User: Which surface of this Rap1a immunity protein domain-containing protein, from Rhodobacterales, does the nanobody cover?

Target: MIRFLRISLLCGLLGYATAPFAQQISGNELLETCTSDNQVLAGFCVGYIIGYSEGAPWGVALAADNMPAETGTPDVNTLVGKVTGSCVPADASNDQLRDVVIKYMQENPASRHESARALIWRAYAAAFPCG

Starting nanobody: EVQLVESGGGVVQPGGSLRLSCAASGFTYDTPGSYWYRQAAGIERELIARISLVGYIRYVDSVKGRFTISRDNSENTMYLQMNSLRAEDTGLYYCAKRVTLGRGGFDIIWGQGTLVTVSS

Folding the sequences together gives this model.
Amino acid sequence: MIRFLRISLLCGLLGYATAPFAQQISGNELLETCTSDNQVLAGFCVGYIIGYSEGAPWGVALAADNMPAETGTPDVNTLVGKVTGSCVPADASNDQLRDVVIKYMQENPASRHESARALIWRAYAAAFPCG
Amino acid sequence: EVQLVESGGGVVQPGGSLRLSCAASGFTYDTPGSYWYRQAAGIERELIARISLVGYIRYVDSVKGRFTISRDNSENTMYLQMNSLRAEDTGLYYCAKRVTLGRGGFDIIWGQGTLVTVSS
């Protein structure tokens, strides 16, 4: 009994110390930064959105680069559209992309607890359909 | 300004060898998609070799065992070693590179081409 009690007490304390310290940013947290008067938080908002906008297509291109091609070069632009469900214009400004994401999050309060990246994905699918 | 410049083309007898170089400027070979194409007279460009960012290599059947693609990231240069050359290998040889374009788009940039002539 004393042996099990000591182990349980130690595991409980270690359990608290090993809890995850990082979480996915939520839509609520991102929207708070995007609508803040604090310029550092506003910079974080734009940086997060642009990080997604550059990172997702790059991941598709990297995957296509390592896949066998039957007869030619992969059409990565078409593949990005198929995988992400959006065709973001090449000349879209940072402020335009931020505004698209803010609008979507404000209009969809029921889903703002979900991850910010999923909401950005949905925002772009709604705003920039591939045709 | 991004550029690709091919070199190493020329005239060679059947069974001979050439080494083509593709030097990149204004960007590095640290993005996906690096290719060699060729174009014979009256025919559309043909992809003949590619190398992935992590080093996976693919060839079309007509050049397998004779051509070797390689990359030197420290020199920002891609190579095509062509051995056992045949008359049907005659054509313009292009290197091509996928580059980023704006918001999540990609484009292919092309070199100007280097002429390879295999004649007896």

Model: It covers a largely helical surface around target Trp58, Leu62, Asp65 and Val76, and reaches the loop containing Ala90. Numbering is sequential along each chain, with no antibody scheme. All structures and outcomes here are computed predictions, not measurements. Each mutant is built on and compared with the baseline, the best design so far.

User: Would p.Tyr56Trp be a step backward for this binder?

Model: No, the prediction is more like standing still. Either ring at this CDR2 position rests against target Asn66, so the larger one seems to add nothing. The baseline stays.

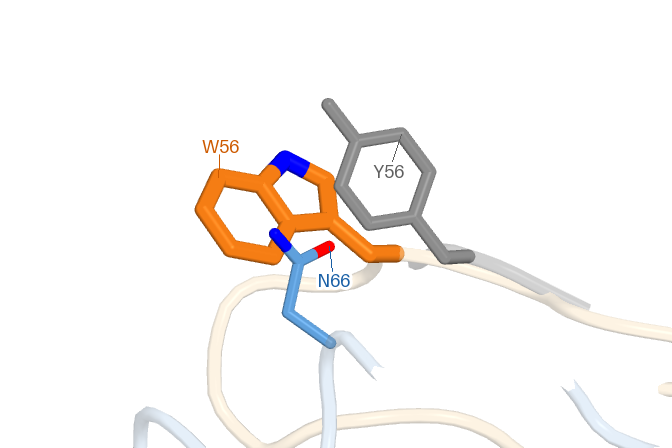
p.Tyr56Trp beside target Asn66, with the old side chain gray, the new one orange and target residues blue. Throughout, dashed lines are the polar contacts of just the one model drawn; the text counts only contacts that most of the models share.

User: With p.Phe106Tyr, does the binder become less sticky?

Model: No, it is predicted to be about equally sticky, and Phe106 stays. Both CDR3 rings lie against target Pro57, Ala61 and Val76, with a backbone hydrogen bond to Asn77. Elsewhere, gains at target Pro68 and Ala69 may offset losses at Val88 and Ala90.

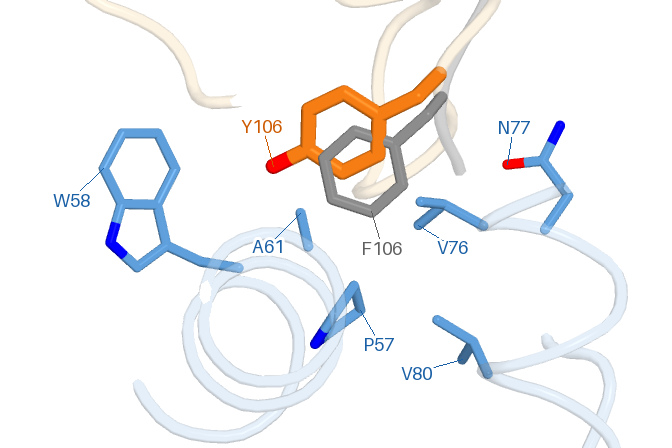
p.Phe106Tyr among target Pro57, Ala61, Val76 and Asn77.

User: Briefly: p.Gly33Thr + p.Arg98Trp + p.Phe106Trp and binding?

Model: They impair predicted binding and are dropped. In the baseline, these positions contact target Asp65, Pro74 and the patch around Ala61, respectively. All three grow bulkier, so crowding is plausible, but the mutant has no reliably placed complex to confirm a cause.

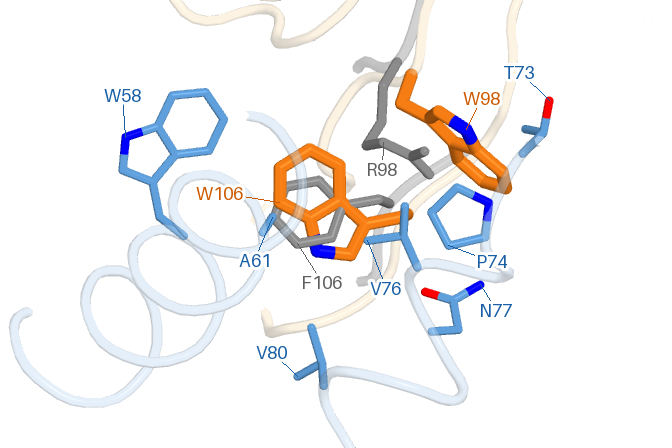
p.Arg98Trp + p.Phe106Trp with target Ala61, Pro74 and Val76.

User: How would p.Gly105His change the interaction?

Model: It is expected to strengthen it greatly, and becomes the baseline. The CDR3 glycine only grazes target Asn77, whereas histidine hydrogen-bonds to the backbone of target Val88 and leans on Ala90. This hold on the loop apparently outweighs the backbone bond lost between binder Arg103 and target Ala90.

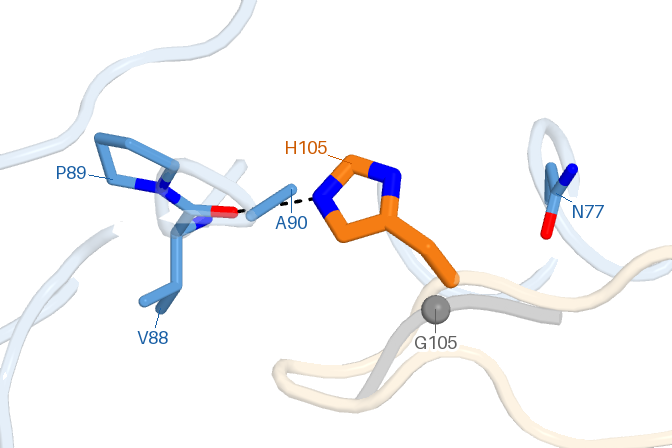
p.Gly105His near target Asn77, Val88 and Ala90.

User: Evaluate p.Pro32Leu + p.Gly33Ser + p.Arg58Ser against the baseline.

Model: The mutant is predicted to outperform it, and all three carry forward. In CDR1, Leu32 retains proline's contacts with target Trp58 and Leu62, a greasy surface suited to leucine, and Ser33 bonds to target Asp65 by its side chain, where glycine uses its backbone. In CDR2, Ser58 replaces a scarcely engaged arginine, touching target Pro68 and bonding to the Ala69 backbone. The credit cannot be divided.

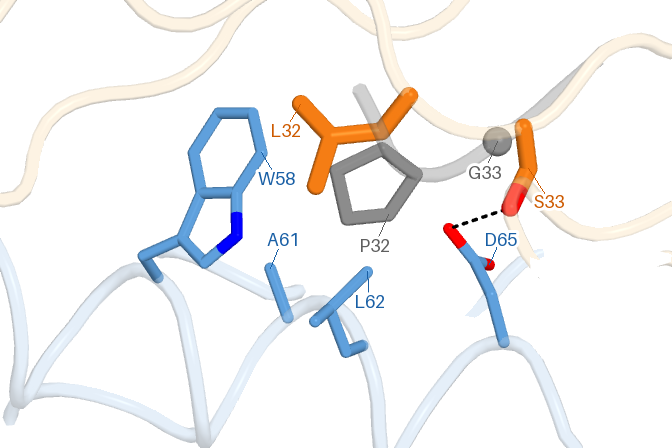
p.Pro32Leu + p.Gly33Ser against target Trp58, Leu62 and Asp65.

User: Would p.Arg103Tyr + p.His105Asn be a step backward?

Model: Yes, predicted binding worsens, so neither is kept. Asn105 preserves histidine's contacts. Tyr103 still bonds to target Asn94, but trades arginine's hold on Ala90 and Ala92 for contact with Ser53 and Glu54. Letting go of that loop may be the cost, though neither mutation is isolated.

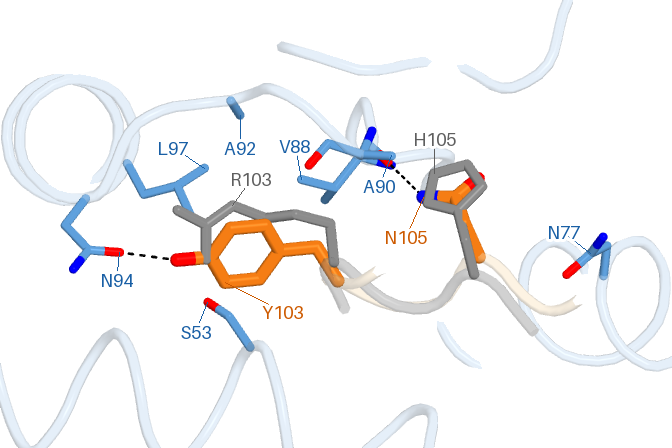
p.Arg103Tyr + p.His105Asn around target Val88, Ala90, Ala92 and Asn94.

User: Does p.Thr31Met + p.Ser52Lys + p.Tyr56Trp make the binder less sticky?

Model: Yes, far less sticky in the prediction, and the baseline stands. Binder position 31 only brushes target Trp58 either way. In CDR2, Lys52 swaps serine's bond to target Asn66 for backbone bonds at Asp65 and Met67, while Trp56 loses steady contact. Binder Tyr35 and Tyr37 also lose hydrogen bonds, suggesting that the added bulk disturbs the surrounding fit.

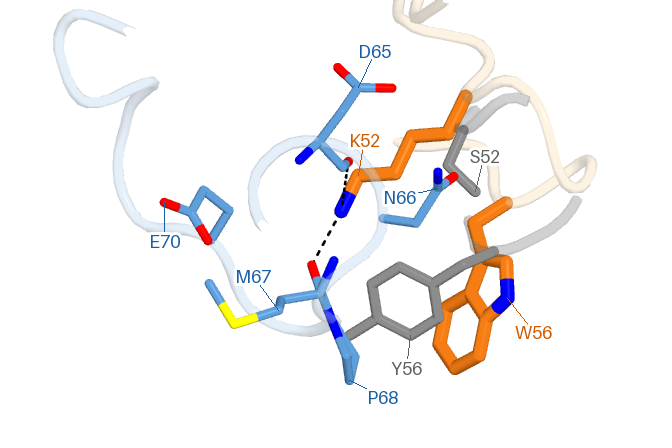
p.Ser52Lys + p.Tyr56Trp near target Asp65, Asn66 and Met67.

User: Briefly: p.Tyr56Trp alone on this baseline, and binding?

Model: No appreciable predicted effect, so Tyr56 stays. Either ring again meets target Asn66, and binder His105 gains a bond to the target Ala90 backbone without evident benefit. This points to the other mutations, probably p.Ser52Lys, in the preceding loss.

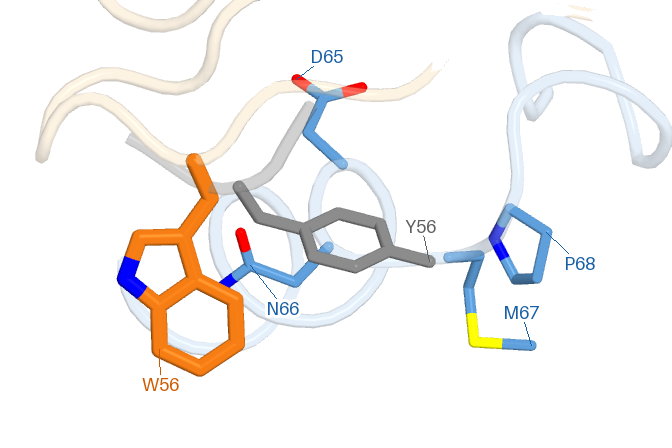
p.Tyr56Trp alongside target Asp65, Asn66, Met67 and Pro68.

User: How would p.Ser33Thr + p.Arg103Lys + p.Gly104Leu change the interaction?

Model: It is predicted to weaken it greatly and is discarded. Thr33 still bonds to target Asp65. Lys103 keeps arginine's bonds to target Ala92 and Asn94 but loses its packing against Val88, Ala90 and Leu97. Leu104 presses on target Ser53, Pro57 and Val88, where glycine makes little contact, and may distort CDR3.

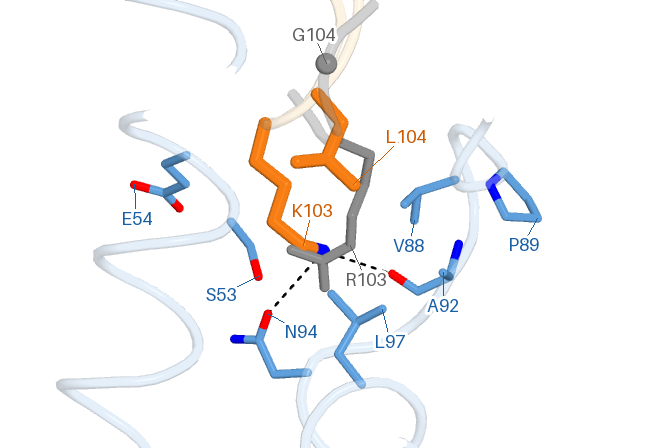
p.Arg103Lys + p.Gly104Leu among target Ser53, Glu54, Val88 and Asn94.

User: Evaluate p.Ser33Gly + p.Val54Ala against the baseline.

Model: The pair outperforms it in the prediction and is adopted. Gly33 returns to a backbone bond with target Asp65, and CDR2 Ala54 gives up valine's faint touch on target Asn66. Contacts are mostly lost, so they do not explain the gain.

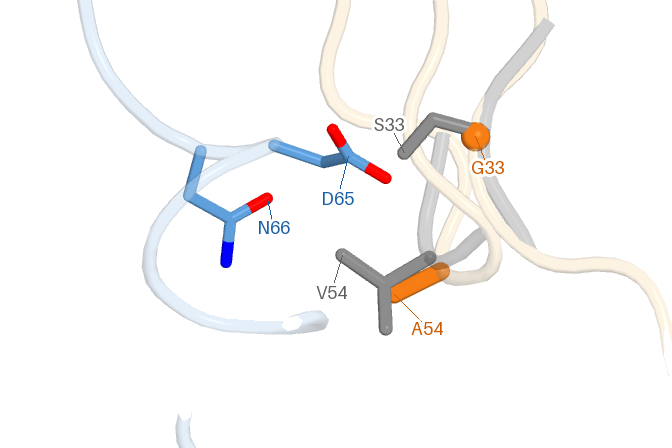
p.Ser33Gly + p.Val54Ala beside target Asp65 and Asn66.

User: Would p.Arg103Glu + p.Phe106Ile be a step backward?

Model: Yes, computed binding worsens sharply, and the baseline holds. Glu103 loses arginine's bonds to target Ala92 and Asn94 and sits near target Glu54, where like charges probably repel. Ile106 keeps most of phenylalanine's contacts but misses target Val80, which may contribute.

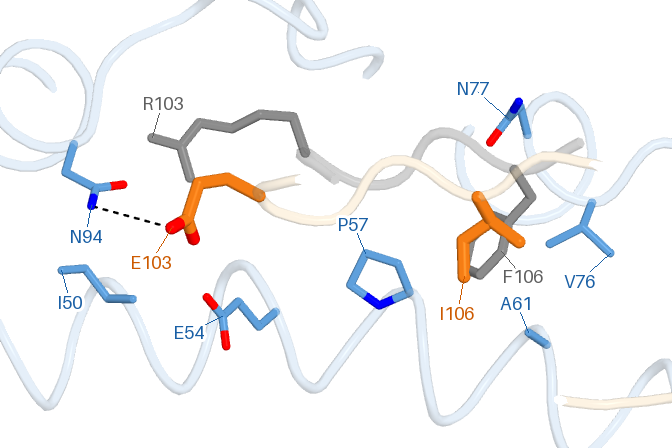
p.Arg103Glu + p.Phe106Ile with target Glu54, Pro57, Val76 and Asn94.

User: With p.Asp30Val + p.Tyr56Ser, does the binder become less sticky?

Model: No, it is modelled as about equally sticky, and neither is adopted. CDR1 Val30 loses aspartate's contact with target Trp58, and Ser56 hardly reaches target Asn66, where tyrosine rests. Those contacts appear dispensable.

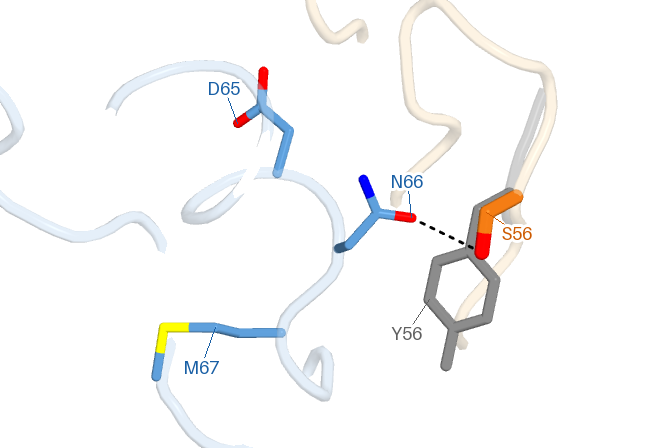
p.Tyr56Ser next to target Asp65, Asn66 and Met67.

User: Briefly: p.Tyr35Phe + p.Arg50Ile + p.Tyr56Thr and binding?

Model: They improve predicted binding and enter the baseline. CDR1 Phe35 gives up tyrosine's bond to target Asp65, against which binder Arg98 now settles. CDR2 Ile50 replaces arginine's bonds to the target backbone with nonpolar contact at Ala69, and Thr56 bonds to target Asn66 instead of just touching it. Burying polar groups costs their interactions with water, so the lost bonds may be worth little, though no mutation is isolated.

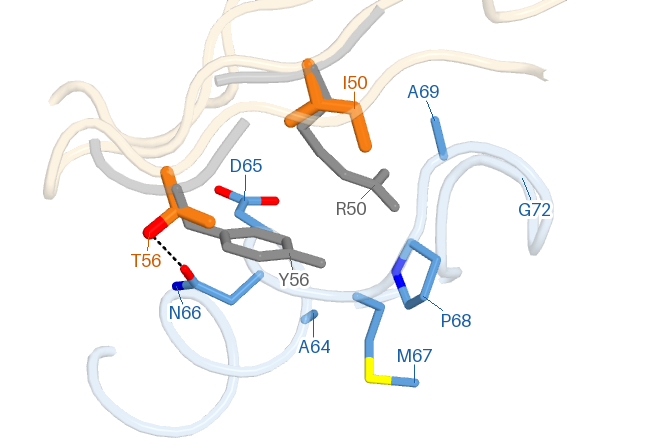
p.Arg50Ile + p.Tyr56Thr along target Asp65, Asn66, Pro68 and Ala69.

User: How would p.Leu32Asp change the interaction?

Model: It is expected to weaken it, so Leu32 stays. Leucine covers target Trp58, Ala61 and Leu62, while aspartate merely skims Trp58. A short, charged side chain probably suits this hydrophobic helix face poorly.

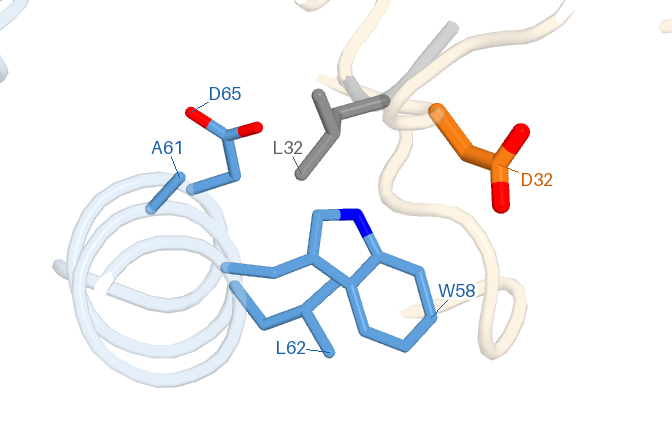
p.Leu32Asp facing target Trp58, Ala61 and Leu62.

User: Evaluate p.Asp30Tyr + p.Ser58Tyr + p.Gly104Asn against the baseline.

Model: It is predicted to underperform and is set aside. Tyr30 loses a marginal contact with target Trp58, and binder Tyr58 exchanges serine's bond to target Ala69 for packing on Pro68. Asn104, unlike glycine, bonds to the target Val88 backbone. Binder framework residues Tyr37 and Leu47 lose contacts, so the larger side chains may shift the fit.

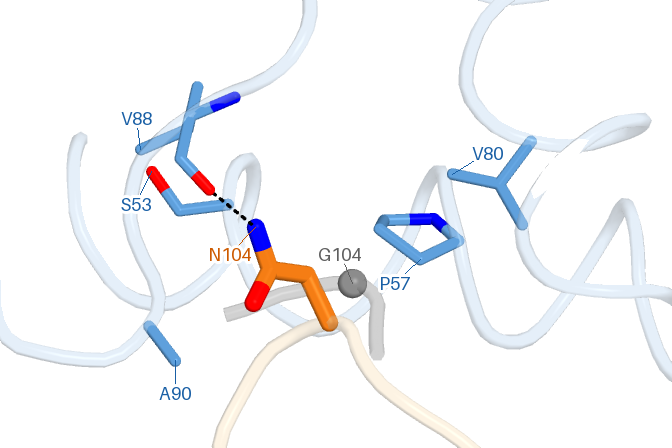
p.Gly104Asn among target Pro57, Val80 and Val88.

User: Would p.Thr56Tyr + p.Arg98Phe + p.Thr100Ser be a step backward?

Model: Yes, modelled binding worsens, leaving the baseline unchanged. In CDR3, Phe98 touches target Pro74 and Val76 but forfeits arginine's salt bridge to Asp65, while Ser100 meets target Trp58 as threonine does. Tyr56 loses the bond to target Asn66. The missing polar interactions are a plausible cause.

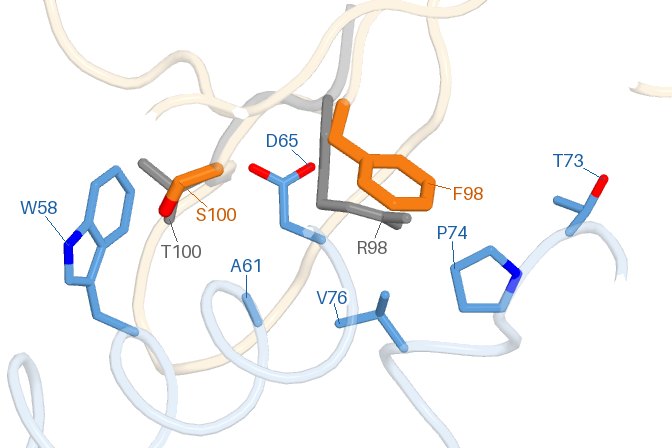
p.Arg98Phe + p.Thr100Ser near target Trp58, Asp65, Pro74 and Val76.

User: Which design ranks highest overall?

Model: The one carrying p.Pro32Leu + p.Tyr35Phe + p.Arg50Ile + p.Val54Ala + p.Tyr56Thr + p.Arg58Ser + p.Gly105His. Its predicted binding is far better than the starting nanobody's, and its interface is confidently modelled.

Sequence: EVQLVESGGGVVQPGGSLRLSCAASGFTYDTLGSFWYRQAAGIERELIAIISLAGTISYVDSVKGRFTISRDNSENTMYLQMNSLRAEDTGLYYCAKRVTLGRGHFDIIWGQGTLVTVSS

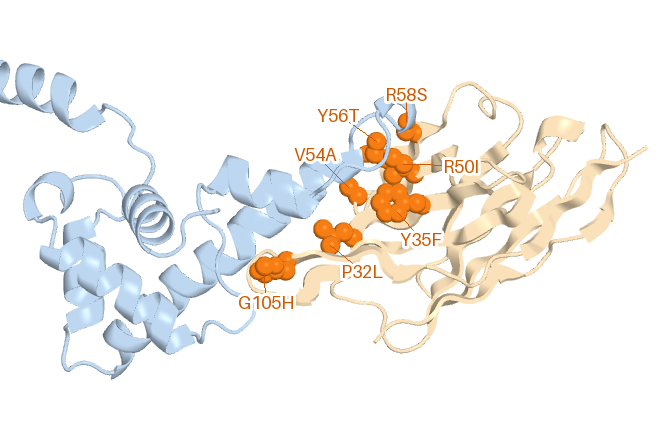
The final complex, with the target pale blue, the binder pale orange and side chains that differ from the start as orange spheres.

User: What does this target want from a binder?

Model: The predictions favor hydrophobic cover for its helices: binder Leu32 on target Trp58, Ala61 and Leu62, and an aromatic ring at binder position 106 on target Pro57 and Val76. They favor binder His105, the clearest single gain, bonding to the target Val88 backbone, with binder Arg103 reaching target Ala92 and Asn94.

Grouped mutations more tentatively support binder Gly33 and Arg98 at target Asp65, nonpolar Ile50 at target Ala69, and small hydroxyl side chains at binder positions 52 and 58. Binder position 56 is tolerant.

The predictions disfavor aspartate at binder position 32 and, with less certain attribution, replacing Arg103, especially with an acid near target Glu54, or adding bulk at binder positions 52 and 104.